The target is a bacterial site-specific DNA-methyltransferase (adenine-specific).

Target sequence, possibly a single domain: MKQQELTAKNLKSALWETLNEVRSGKMEPGQADSVASQAREILRTTNTQLRVAQQSKRPVAVDVINFAEK

Starting minibinder sequence: DDFEKELRKLVKEILEDNDDDEETEEFQEIVTDIIVDIIEKLISKSKSKSKKKKKKIIEDVKIAFSIFGKLLGVKKSPKFLKLLKKVIKRVQ

Folding the sequences together gives this model.
């Protein structure tokens, strides 16, 4: 899905699927670590955008709001 | 319900212990929701299951906590281990 937004809901689903794939033997633990690292980087980016918005007294960016609410 | 509140409290404590000065409250809520929701799904799968199936779900919990450790960047945390033990006990 080329235009699917990265959201907290989609991130939860990806982590859940990763768990199931590791347990079933379809995914190596090293691949699961890579998915978790990507998720961590997404979450760190979101936090940075929130912090910058708070420091600048600007509204939170729409894509950050969509990430948190979806 | 009381168990979910305990989970949320402990996850937030883990985040605060692993905190640098840059984490926002909204960030902590997002991360807490992700982790607690996955834990609740695992516990829900264990309801009314045989002892053998519960052991398989405990293995799922261990895998999930490896993922959570990577997600949070937590390597050595007594509170993280405490959280794992609480979830395993709830499944049993």
């Amino acid at each position: 899905m080329k235009q699917q937004e990265l959201t907290a809901k989609n991130l939860k689903s990806a982590l859940w699927e990763t768990l199931n794939e590791v347990r079933s033997g379809k995914m190596e633990p090293g691949q699961a670590d890579s998915v978790a690292s990507q998720a961590r980087e997404i979450l760190r980016t979101t936090n940075t955008q929130l912090r910058v918005a708070q420091q600048s007294k600007r509204p939170v960016a729409v894509d950050v709001i969509n990430f948190a609410e979806k | 319900d009381d168990f979910e509140k305990e989970l949320r409290k402990l996850v937030k404590e883990i985040l605060e212990d692993n905190d640098d000065d840059e984490e926002t409250e909204e960030f902590q809520e997002i991360v807490t929701d992700i982790i607690v929701d996955i834990i609740e799904k695992l516990i829900s799968k264990s309801k009314s299951k045989s002892k053998k199936k519960k052991k398989k779900i405990i293995e799922d919990v261990k895998i999930a906590f490896s993922i959570f450790g990577k997600l949070l960047g937590v390597k050595k945390s007594p509170k993280f281990l405490k959280l794992l033990k609480k979830v395993i006990k709830r499944v049993q």

All structures and outcomes here are computed predictions rather than measurements, so real binding may differ.

The first mutant makes three substitutions in the binder: E26H, L42F and L72K. In helix 2, E26 rests against target L50 and L42 against target W16 and L19, while L72 in helix 3 grazes target R40. Predicted affinity is far lower, and the mutant cannot be placed reliably on the target. A rigid phenylalanine may not fit where leucine did, though any of the three changes could be responsible.

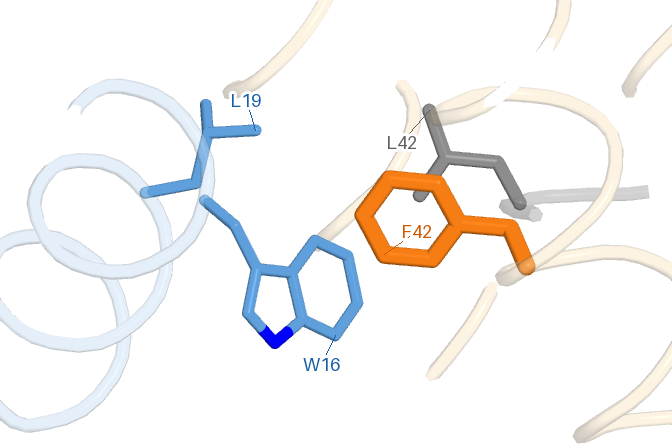
L42F beside target W16 and L19, with the old side chain in gray, the new one in orange and target residues in blue. These views use one predicted model apiece and draw its polar contacts as dashes; a bond that most other predictions lack is treated as absent in the text.

The starting design remains the parent, the best design so far, and receives E22D, D33N and I43V. Loop residue E22 forms a salt bridge with target R51 and a backbone hydrogen bond to target N47; the binder's D33 and I43 have no lasting target contacts. This mutant ranks about level with the parent and is not kept. The shorter aspartate only brushes N47 and R51, suggesting that this salt bridge is dispensable.

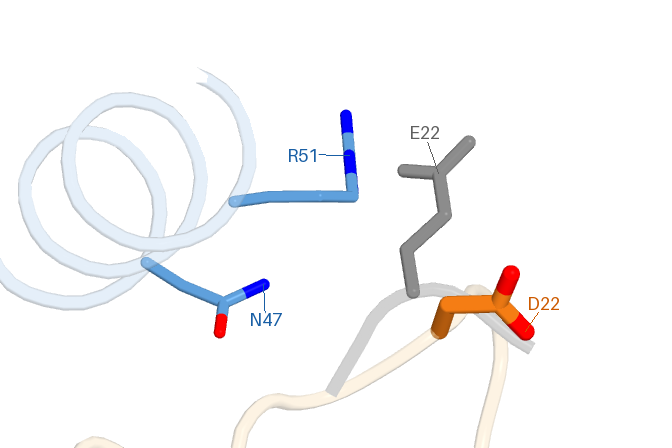
E22D with target N47 and R51.

V31T, K41Y and I67L alter binder residues that lie against target L43, W16 and L19, respectively. Together they are predicted to diminish binding. No dependable complex emerges to explain why, although threonine's hydroxyl may be poorly suited to a spot beside a leucine.

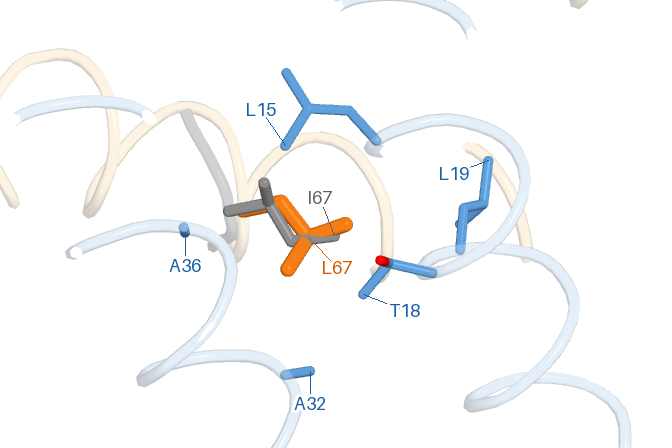
I67L among target L15, T18, L19, A32 and A36.

Next come T24R, F27S and K45E. The binder's T24 hydrogen-bonds to target N47 and leans on target L50 and R51, F27 covers target L43 and N47, and K45 touches target W16. The mutant ranks far lower, with no convincing bound arrangement. Serine would give up most of the ring's nonpolar surface, and an arginine near target R51 could add charge repulsion.

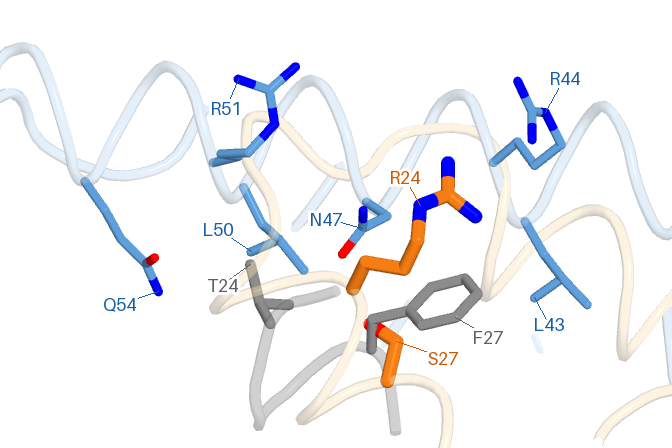
T24R and F27S overlaid on the parent's pose, near target L43, N47, L50 and R51.

E23Y, S66R and K70H change the loop and helix 3. In the parent, E23 only skims target N47, S66 has no regular partner on the target, and K70 lies against target D33 and A36. The combination is predicted to boost binding, and it becomes the parent.

Y23 now spreads over target L43, R44 and N47. R66 meets target P29 and forms a salt bridge with target D33, while H70 hydrogen-bonds to that same aspartate and to target S37. The binder's D21 also picks up salt bridges to target R40 and R44. These gains plausibly outweigh the contacts lost at binder E22, T24 and E26, but no single substitution can take the credit.

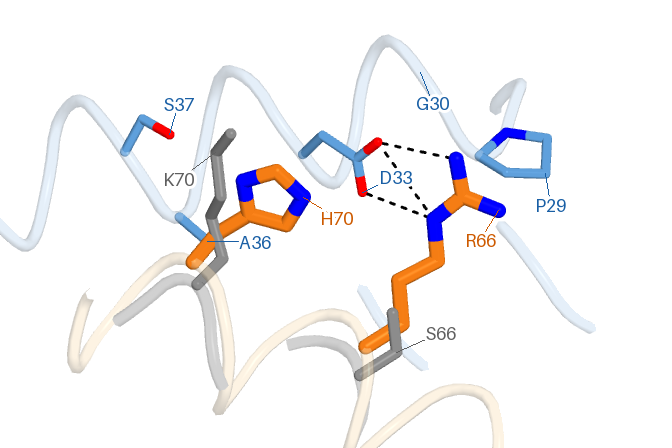
K70H and S66R with target P29, G30, D33, A36 and S37.

The new parent receives D20F, I34F and L71Q. D20 makes a backbone hydrogen bond to target R44, I34 sits against target A8, L11 and K12, and L71 meets target A39 and L43. The set is computed to be strongly unfavorable, and the binder's position becomes uncertain. A polar glutamine facing alanine and leucine is one likely cost, though either new ring could also interfere.

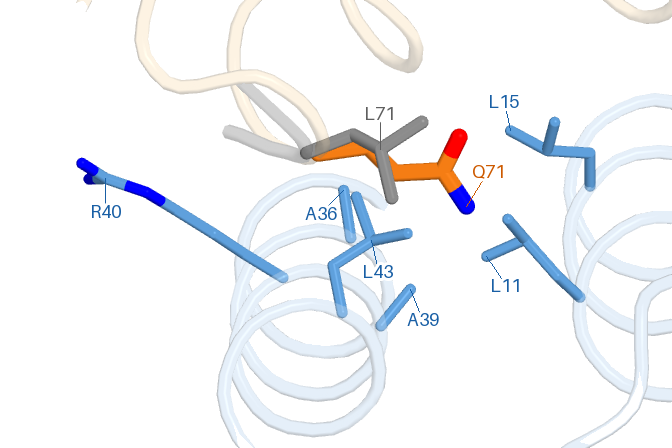
L71Q near target L15, A36, A39, R40 and L43.

Another mutant combines E22L, R66H and L71S. E22 and R66 form salt bridges with target R51 and D33, respectively, and L71 supplies nonpolar contact with target A39 and L43. Predicted affinity is much lower. L22 still bonds through its backbone and H66 hydrogen-bonds to target D33, but both salt bridges are gone, and S71 scarcely reaches the target. Serine probably leaves the leucine's hydrophobic site underfilled, compounding the lost charge pairs.

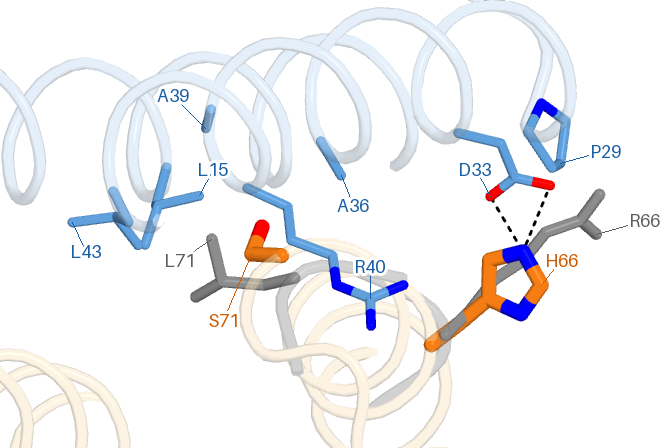
L71S and R66H with target residues including P29, D33, A39 and L43.

K41R and K45T replace two binder lysines that touch target W16, while I67L changes a residue lying against target T18 and L19. Predicted affinity is essentially unchanged, so the parent stays. R41 keeps the tryptophan contact, T45 loses it, and L67 meets target L19, A32 and A36. With other contacts both gained and lost, this looks like an even trade, and leucine seems acceptable at binder position 67 in this setting.

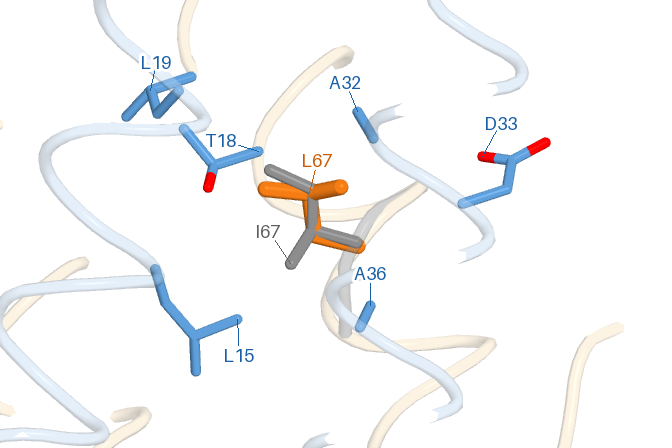
I67L beside target T18, L19, A32 and A36.

I38Y, L42Q and I67H all replace aliphatic binder side chains. I38 contacts target K12, L15 and W16, L42 contacts target W16 and L19, and I67 contacts target T18 and L19. The trio is predicted to diminish binding sharply and yields no trustworthy complex. This largely hydrophobic stretch of the target probably offers few partners for the polar groups that would be buried against it.

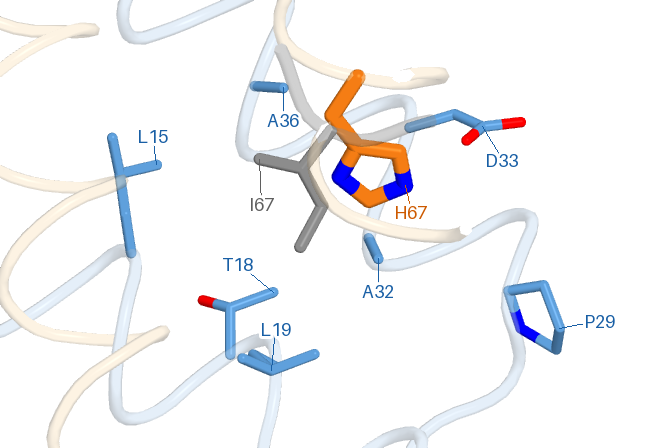
I67H overlaid on the parent's pose, among target L15, T18, L19, A32 and A36.

With F27Y, I34Y and D60E, three binder side chains grow. F27 nestles among target L43, T46, N47 and F67, I34 touches target A8, L11 and K12, and D60 pairs with target R23. The mutant ranks far lower than its parent. E60 preserves the salt bridge, but Y27 loses target T46 and F67, and Y34 exchanges target A8 for F67. The loop also loses salt bridges to target R40 and R51, so the tyrosines may be nudging the binder out of position.

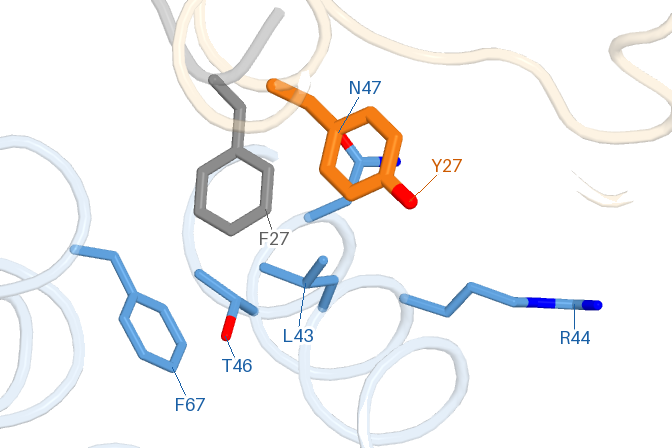
F27Y with target L43, R44, T46, N47 and F67.

E22R, E26I and L71S are tried together. In the parent, E22 pairs with target R51, E26 hardly reaches target L50, and L71 rests on target A39 and L43. The result is computed to be unfavorable. R22 makes only backbone hydrogen bonds, I26 gains no firmer hold, and S71 again has just glancing contacts. Both mutants carrying this serine rank lower, which points to a need for nonpolar bulk there, although neither isolates it.

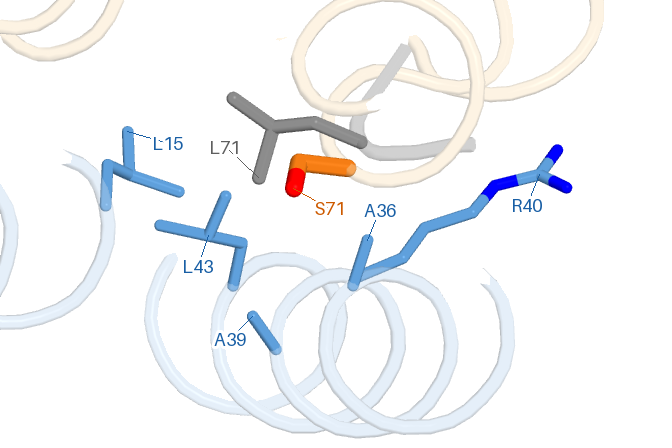
L71S among target L15, A36, A39, R40 and L43.

F27M and K41A both fall in helix 2, where F27 meets target L43, T46, N47 and F67 and K41 lies along target W16. Predicted affinity is higher, and both substitutions pass into the new parent. M27 retains target L43, T46 and N47, alanine still touches W16, and the binder's L71 gains target L15, while a few other contacts drop away. Flexible methionine may settle in more easily than a ring, but the contacts do not clearly explain the gain or say which substitution supplies it.

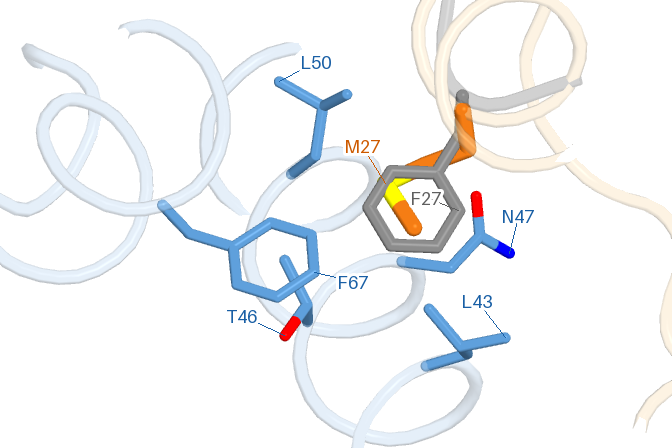
F27M beside target L43, T46, N47, L50 and F67.

On this background come M27N, D37E and R66Y. M27 sits against target L43, T46 and N47, while D37 and R66 form salt bridges with target K12 and D33, respectively. These changes are computed to be highly unfavorable, leaving no well-defined binding mode. Glutamate conserves the charge at binder position 37, so the likelier causes are the short, polar asparagine and the loss of arginine's positive charge.

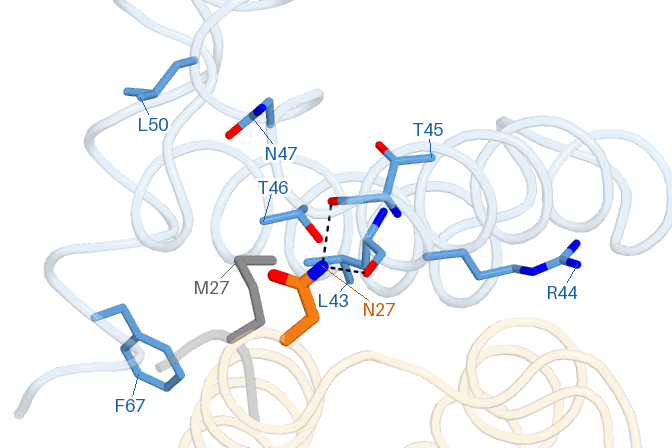
M27N near target L43, T46, N47, L50 and F67.

The next mutant carries Y23E, M27Q and I67L. Y23 and M27 both cover target L43 and N47, and I67 touches target T18 and L19. It ranks much lower. E23 forms a salt bridge with target R40, but the binder's D21 loses its own to that residue, and Q27 shifts to target L43 and R44. L67 contacts target T18, A32 and A36. Since that leucine was tolerated earlier, the more polar side chains around target L43 are the stronger suspects.

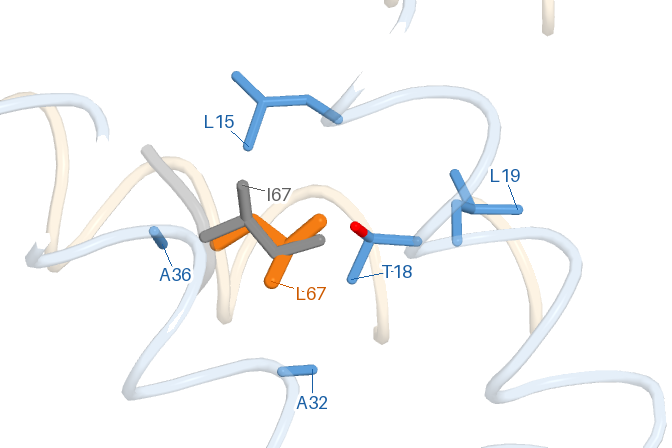
I67L with target L15, T18, L19, A32 and A36.

D60V and R66P change two charged residues in helix 3. D60 pairs with target R23, and R66 pairs with target D33 while touching target P29. The two are predicted to diminish binding greatly. V60 still touches R23 without a salt bridge, and P66 makes only faint contact with D33. Beyond the lost charges, proline may distort the helix, since it lacks the backbone NH needed for helical hydrogen bonding.

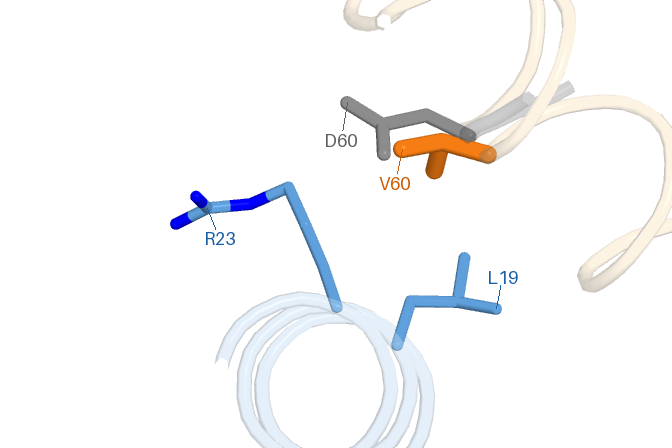
D60V beside target L19 and R23.

D20N, M27Q and I30M follow. D20 bonds through its backbone to target R44, M27 lies on target L43, T46 and N47, and I30 touches target A68. Here predicted affinity is far lower. N20 has no stable contact, Q27 trades its packing for a hydrogen bond to the backbone of target L43, and M30 moves to target A8. The binder's D21 also loses its salt bridges. As in the other mutant with Q27, an amide seems a poor stand-in for methionine, though it never acts alone.

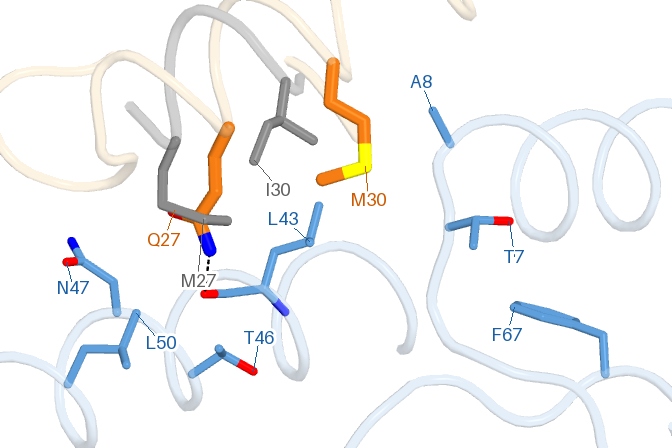
M27Q and I30M with target residues including A8, L43, T46, N47 and F67.

S48G, D60G and V74I involve two binder loop residues with no persistent target contact, along with D60, the salt-bridge partner of target R23. This mutant ranks higher, and all three substitutions are kept. G48 and I74 stay off the interface, G60 only grazes target L19 and R23, and the binder's I67 shifts from target T18 to A32. The contacts offer no clear reason for the gain. They do suggest that the salt bridge to R23 is optional, making proline the likelier problem in the D60V and R66P mutant.

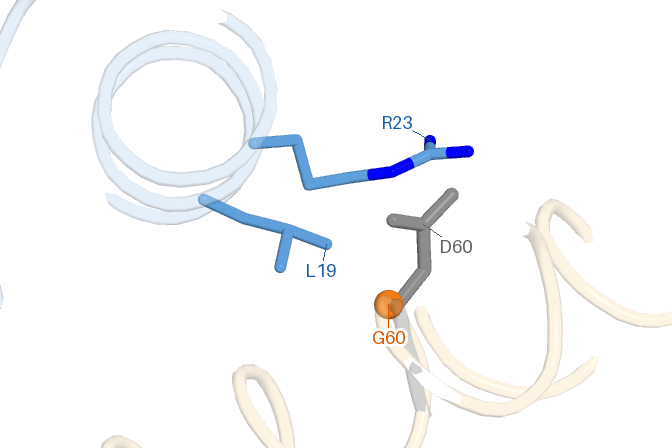
D60G beside target L19 and R23.

That mutant is the best design overall and ranks far higher than the start. It carries E23Y, F27M, K41A, S48G, D60G, S66R, K70H and V74I.

Final sequence: DDFEKELRKLVKEILEDNDDDEYTEEMQEIVTDIIVDIIEALISKSKGKSKKKKKKIIEGVKIAFRIFGHLLGIKKSPKFLKLLKKVIKRVQ

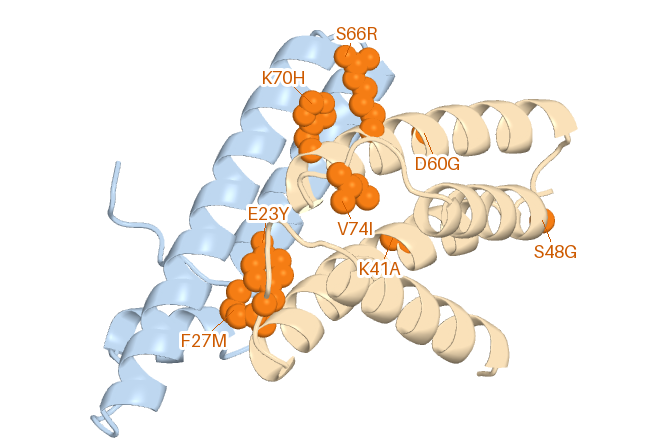
The final complex, with the target in pale blue, the binder in pale orange and side chains that differ from the start as orange spheres.

Against this target, the predictions favor a binder that lays nonpolar side chains over the target's helices. Binder Y23, M27, V31 and L71 surround target L43, and I30 meets target F67 and A68. Binder I38, L42, I63, A64 and I67 cover the region around target W16 and L19. Methionine appears to suit position 27, leucine position 71, and either isoleucine or leucine position 67, while alanine is enough at 41.

Around that core, the favored designs match the target's polar groups. An acidic residue at binder position 21 faces target R40 and R44, arginine at 66 and histidine at 70 engage target D33, and aspartate at 37 pairs with target K12. The loop backbone at 22 and 24 hydrogen-bonds to target N47. Salt bridges to target R23 and R51 appear expendable.

The predictions disfavor combinations that put small or polar residues at binder positions 27 and 71, aromatic rings at 34, polar groups across 38, 42 and 67, or a replacement for arginine at 66, such as a helix-breaking proline. Because every mutant changes several residues, each of these preferences remains an inference.